# Editing a minibinder against the oxidoreductase ResA

The surface covered by the binder combined an exposed strand, a neighboring loop and nonpolar side chains bordered by lysines and arginines. It belonged to the thiol-disulfide oxidoreductase ResA from Alteromonadaceae, possibly a single domain of the protein. Every structure and outcome here was computed, and none was confirmed by experiment.

Target sequence: MIFISSLAHAAEPDAPTKAKLKMAPQWSLFDAQGNEVKSSDFKGKPLVIHFWATWCPYCKKLQPGLDKLYKKYQAQGLQMIAISSLEEEDAKPQEELTARGISFKTLINGDKVGMEKFFVSGTPTTFFINAQGQVVVATRLSDPNDPRLEQVVKSLLPN

Starting minibinder, 63 residues: MLSFESERYEKVEEEEEEDEDGDIVVIREFRDRKDGALIELYVYDDNPDDVDLEELLEDFFEP

A model of the two together, with the target as the first chain:
Amino acid sequence: MIFISSLAHAAEPDAPTKAKLKMAPQWSLFDAQGNEVKSSDFKGKPLVIHFWATWCPYCKKLQPGLDKLYKKYQAQGLQMIAISSLEEEDAKPQEELTARGISFKTLINGDKVGMEKFFVSGTPTTFFINAQGQVVVATRLSDPNDPRLEQVVKSLLPN
Amino acid sequence: MLSFESERYEKVEEEEEEDEDGDIVVIREFRDRKDGALIELYVYDDNPDDVDLEELLEDFFEP
């Protein structure tokens, strides 16, 4: 018996080394409006996840650079979301992104997801996830103009 | 056992974690010598000698 679906589970890139990349975890969080957002909402699309906190100045410095890439590649399927964690109770992370003109949204209360599922140990940490759901790299880059940000984003896109 | 050789990247940390399916994931942290930036690879590591880590890094970052 031949399992045709097994070809759909093979690593799409031909390289056996990329087959060893970790699959991104499953998670569910809420945005500031109380809407649930799940990891499964991004299935089949390249995804950038930015872990941050409102008290993190390097995160705020990075965000315009990520937003530029989001705007540039959104039409090619790039998804981008932030996850804030380790906040004071009165923090307003979505309002702060909106006030700075950032167009991707943030989820809130991401402490357990970040620590327990993504093994995040500091902010900013940015995860680059391909359309197959694999974590390609994570970086602690904070320079919004760092060319490595765009280099990785382009590697996530078709072609 | 930690013989990673690269002129551009320095392996600075390695941790094992268990993912939600019970599989062991190795988190390898590298410093890009160009400016000290930290980059992390997350791999299922049944056999670390079979993974060309520099090739992975070079797939994503130009020299």

The binder's third strand made backbone hydrogen bonds to target K20, K22, A138 and R140, while its helix lay against target L21, V136 and V137. This design began as the current lead.

## Round 1: L38I

Predicted binding was reduced by L38I, in the binder's third strand. Like leucine, isoleucine packed against target R140 and hydrogen-bonded to its backbone, so the local contacts did not explain the drop. Farther along, binder Y44 lost its hydrogen bond to target M23.

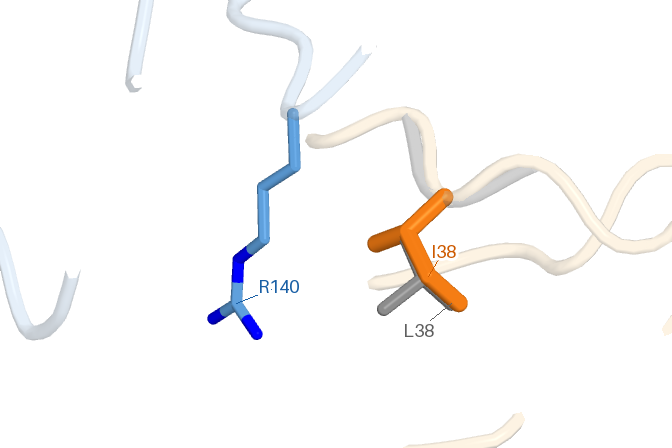
L38I beside target R140, with the old side chain gray, the new one orange and target residues blue. These views use one predicted model apiece and draw its polar contacts as dashes; the description keeps to bonds found in a majority of the models.

## Round 2: E18D+E29A+E40N

The calculation disfavored E18D+E29A+E40N, one edit in each strand. Binder E29 and E40 had formed salt bridges with target R140, which alanine and asparagine could not replace, although N40 kept the backbone bond to target A138. Binder position 18 only grazed target F119 either way. Lost charge pairing was a plausible cause, but no edit was tested alone.

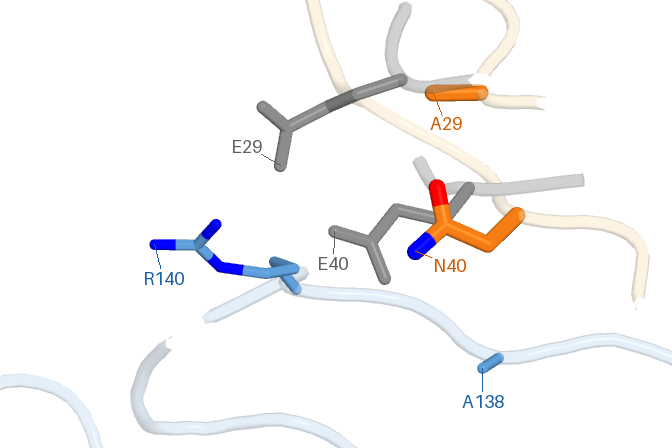
E40N and E29A with target A138 and R140.

## Round 3: V25W+I39W+D50L

Computed binding went down sharply with V25W+I39W+D50L. In the third strand, W39 reached beyond target V137 to T139, L141, R148 and V152. In the second, W25 added target F119 to its contact with K22, while helix position 50 stayed peripheral. However, binder Y42 and V43 lost packing on target K22 and K20, respectively. The bulky rings may have unsettled the fit, though the blame could not be assigned.

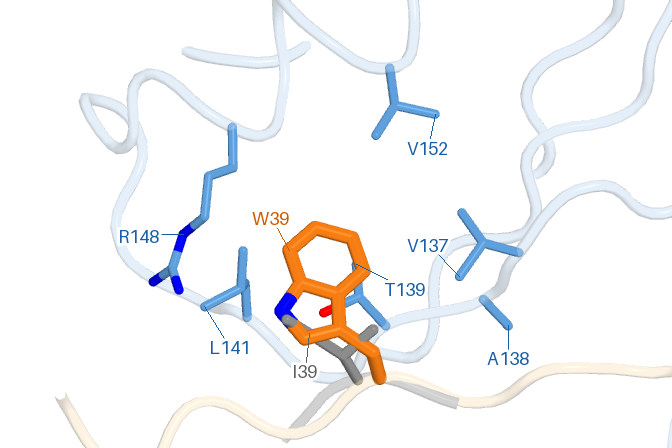
I39W among target V137, T139, L141, R148 and V152.

## Round 4: F61L

F61L, just past the binder's helix, was predicted to be neutral. Phenylalanine had packed on target V137, R148 and V152, whereas leucine only brushed that area. Binder I39 gained contact with target T139 and L141, perhaps compensating. The current lead stayed.

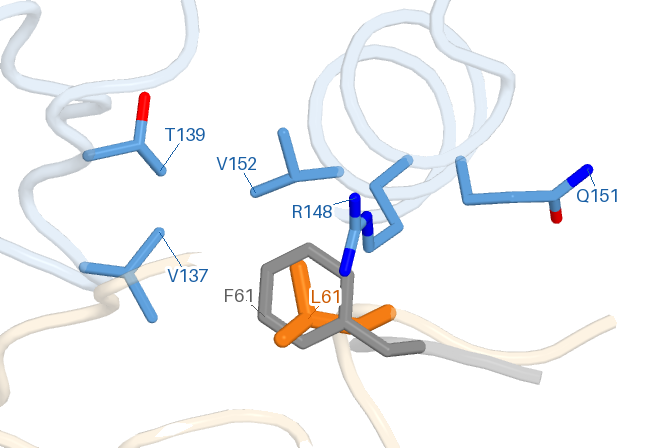
F61L near target V137, R148, Q151 and V152.

## Round 5: F60E

The helix edit F60E was computed to be strongly unfavorable. Phenylalanine had covered target V136, V137 and S155. Glutamate kept V136 and hydrogen-bonded to S155, but let go of V137. That bond probably could not repay the cost of placing a charge against nonpolar valines.

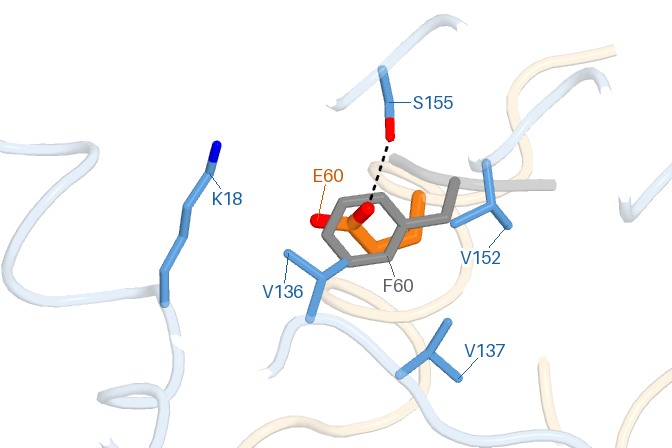
F60E with target V136, V137 and S155.

## Round 6: L41A

With L41A, in the third strand, predicted binding was reduced. Leucine had touched target V136 and V137 only lightly, and alanine made no lasting contact. Binder Y42 and L56 also lost some target packing, suggesting that leucine helped support its neighbors.

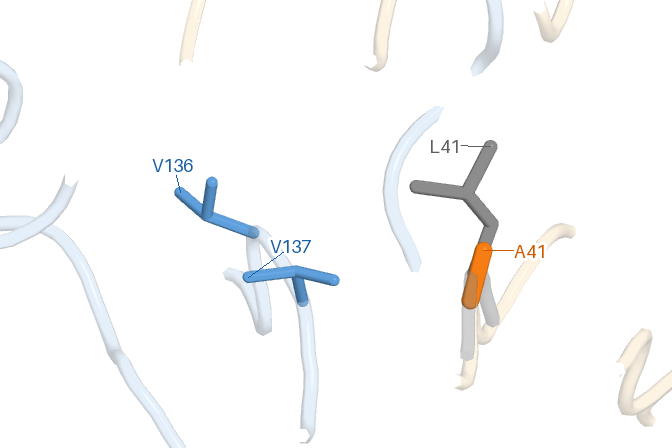
L41A opposite target V136 and V137.

## Round 7: I39F+V43H+L56F

I39F+V43H+L56F improved predicted binding and became the current lead. In the third strand, F39 extended from target V137 to T139, L141 and R148, and H43 added target A19 to its contacts with K20 and L21. In the helix, F56 kept target L21 but gave up T17 and K18.

The broader coverage by F39 may have helped, but credit belonged to the set. Tryptophan had reached even farther in a disfavored combination, so reach alone guaranteed nothing.

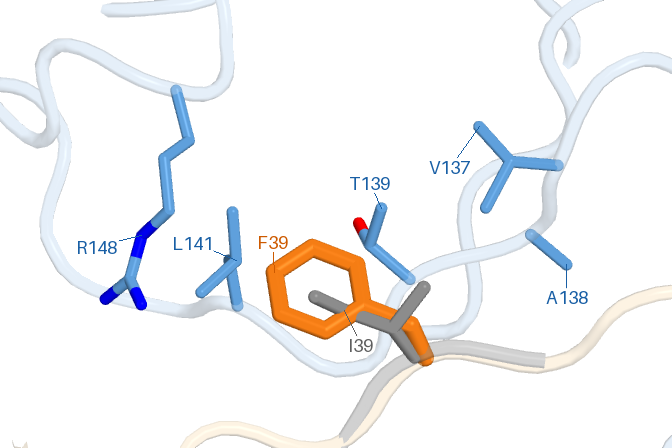
I39F against target V137, T139, L141 and R148.

## Round 8: L41N+D46N+E62H

The calculation strongly disfavored L41N+D46N+E62H. No reliable bound arrangement emerged, leaving only the old contacts to interpret. Binder L41 had packed on target V137, loop residue D46 had hydrogen-bonded to the backbone of target K20, and E62 had skimmed target Q151. A polar asparagine facing valine was one suspect, consistent with the cost of L41A.

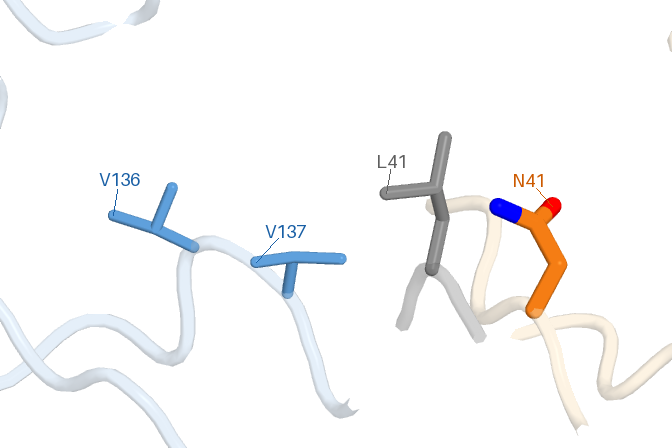
L41N near target V136 and V137, with the variant laid onto the earlier design's pose.

## Round 9: E17V+A37D+D46M

For E17V+A37D+D46M, computed binding went down steeply, and the binder's placement was uncertain. In the first strand, E17 had rested on target F119, and in the third, A37 had lain close to target L141 and R148. Methionine could not reproduce an aspartate's hydrogen bonding at binder position 46. Both this round and the previous one replaced D46, but neither isolated its role.

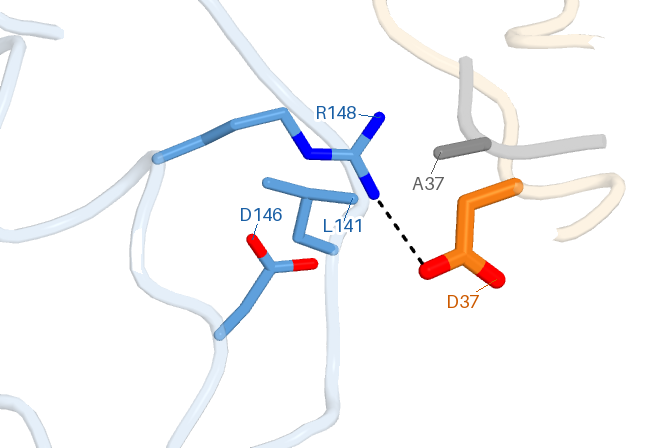
A37D near target L141, D146 and R148.

## Round 10: F60L

F60L was predicted to be beneficial and joined the current lead. In this background, phenylalanine had packed on target V136, V152 and S155, while leucine settled on V136 and V137. Binder D45 also gained a salt bridge with target K20. Together with F60E, this suggested that the helix position needed nonpolar character but no aromatic ring.

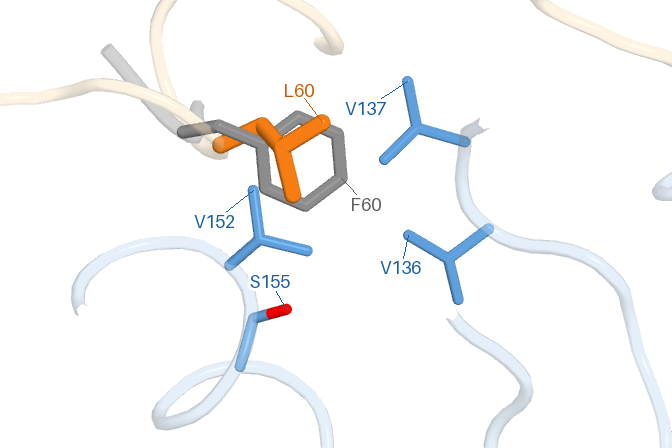
F60L with target V136, V137, V152 and S155.

## Round 11: Y42R+P48T+E55H

Computed binding went up with Y42R+P48T+E55H, and all three edits were carried forward. In the third strand, Y42 had packed on target K22, F127 and V135. Arginine retained the F127 contact and the backbone bond to K22, and added a hydrogen bond to the backbone of target F118. Loop residue T48 merely grazed target K20, and helix position 55 had no steady target contact before or after. R42 was the likeliest contributor, though the gain was not isolated.

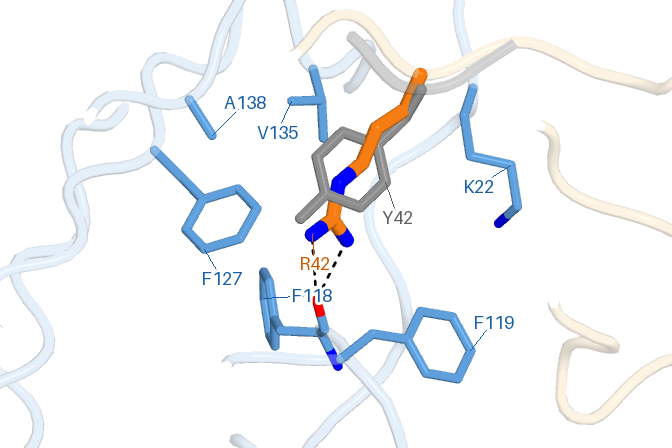
Y42R with target K22, F118, F127 and V135.

## Round 12: R42K

Predicted binding was greatly reduced by R42K. Lysine preserved the charge and the backbone bond to target K22, but lost the hydrogen bond to target F118 and the packing on F127. Positive charge alone therefore seemed insufficient. Arginine and tyrosine both carry flat groups and both had reached F127, which may have mattered more.

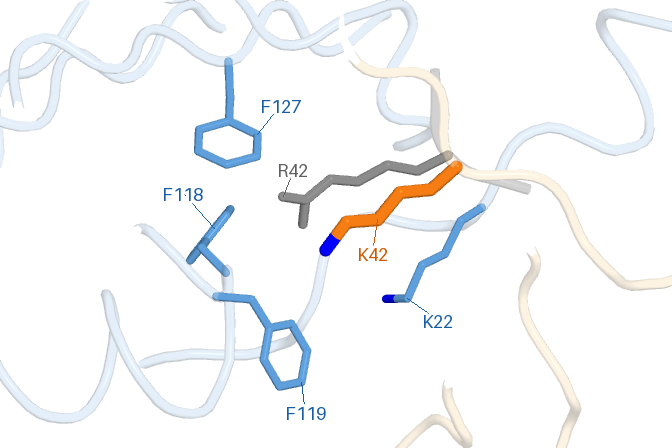
R42K near target K22, F118, F119 and F127.

## Round 13: Y44F+D52H+F61I

Y44F+D52H+F61I was predicted to be highly deleterious, and no trustworthy complex was obtained. In the third strand, Y44 had packed on target K22 and hydrogen-bonded to the backbones of K20 and M23. Helix residue D52 had barely met target T17, and F61 had covered target R148 and V152. Removing the tyrosine hydroxyl may have cost the M23 bond, but the other edits could also have been responsible.

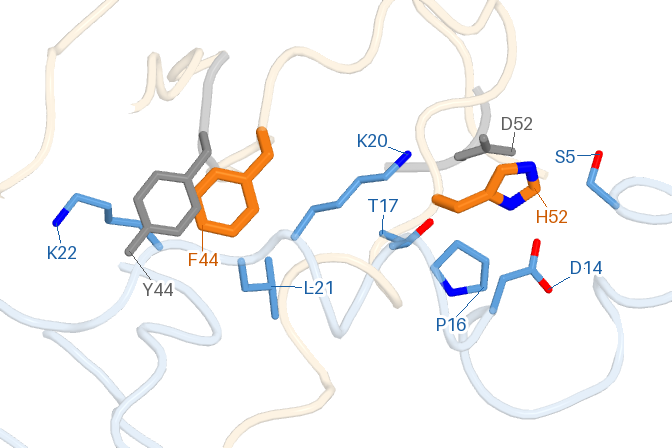
Y44F and D52H near target T17, K20, L21 and K22, with the variant laid onto the earlier design's pose.

## Round 14: E40I

E40I, in the third strand, was computed to be unfavorable. Isoleucine kept both the packing and the backbone bond with target A138, so the contacts offered no clear explanation. Glutamate may have suited the positive surroundings of target R140, even without a salt bridge in the current lead.

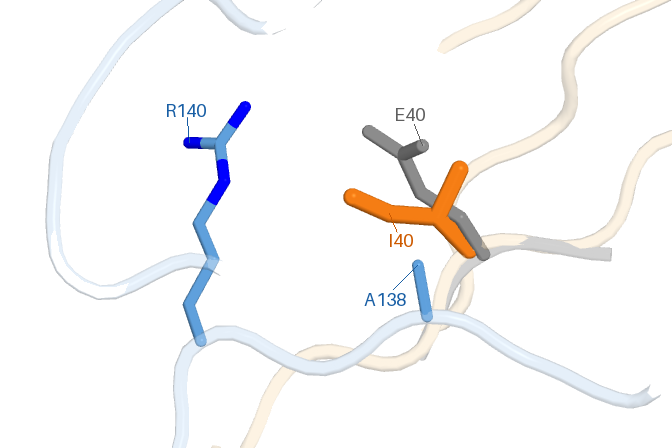
E40I beside target A138 and R140.

## Round 15: F39R

F39R was strongly disfavored by the calculation, which could no longer place the binder with confidence. The strand's phenylalanine had spanned target V137, T139, L141 and R148. Arginine would bring a charge onto this largely nonpolar patch, close to another arginine, which probably explained the loss.

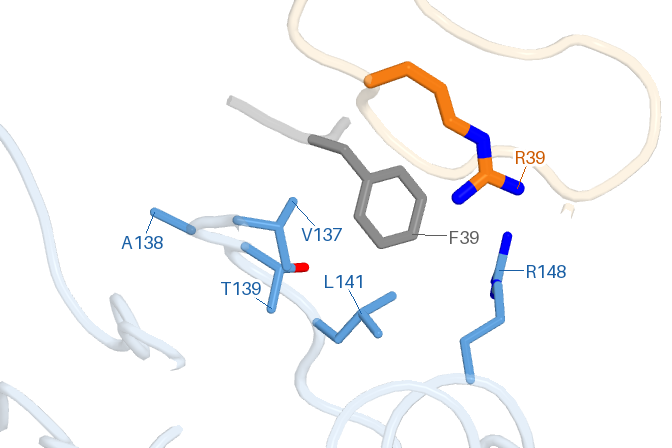
F39R near target V137, T139, L141 and R148, with the variant laid onto the earlier design's pose.

## Round 16: L38M

Predicted binding was essentially unchanged by L38M, and the edit was not kept. Both side chains only skimmed target A138, T139 and R140 from the third strand. Unlike isoleucine, neither branches next to the backbone, a possible reason for the tolerance, though L38I was tested on an earlier design.

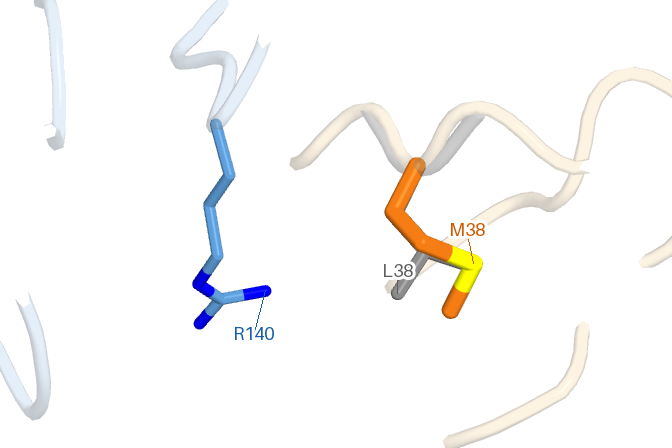
L38M beside target R140.

## Round 17: E20D+E40I+D52E

With E20D+E40I+D52E, computed binding went down. The shorter loop residue D20 preserved the salt bridge with target K117, I40 added packing on target R140, and helix residue E52 reached target P16. These additions did not rescue E40I, which had already been disfavored alone.

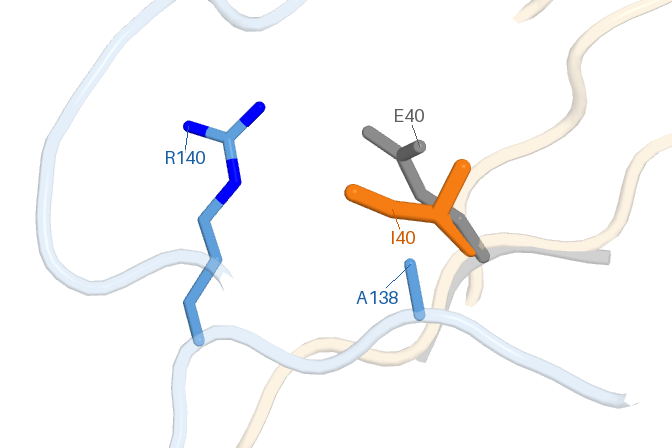
E40I with target A138 and R140.

## The resulting design

The best design came from round 11 and carried I39F+Y42R+V43H+P48T+E55H+L56F+F60L. Its predicted binding was greatly improved over the start, with a confidently modelled interface.

Final sequence: MLSFESERYEKVEEEEEEDEDGDIVVIREFRDRKDGALFELRHYDDNTDDVDLEHFLEDLFEP

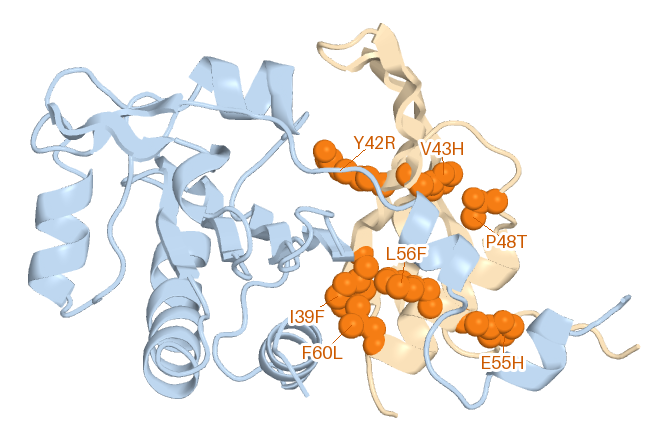
The final complex, with the target pale blue, the binder pale orange and side chains that differ from the start as orange spheres.

## What the predictions favored on this target

The predictions favored a binder strand whose positions 40, 42 and 44 made backbone bonds to target A138, K22 and K20. Around target V136, V137, L141 and V152, they favored nonpolar side chains: phenylalanine at binder position 39 and leucine at 41 and 60, with phenylalanine or leucine acceptable at 61.

At binder position 42, the best design had arginine, reaching target F127 and the backbone of F118. It also retained binder E40, Y44 and D46, along with acidic residues facing target K22, K117 and R148, although only E40 was tested alone.

The edits to avoid, by these calculations, were arginine at binder position 39, glutamate at 60, alanine at 41, lysine at 42 and isoleucine at 38 or 40. Additional contacts were not enough by themselves to improve predicted binding.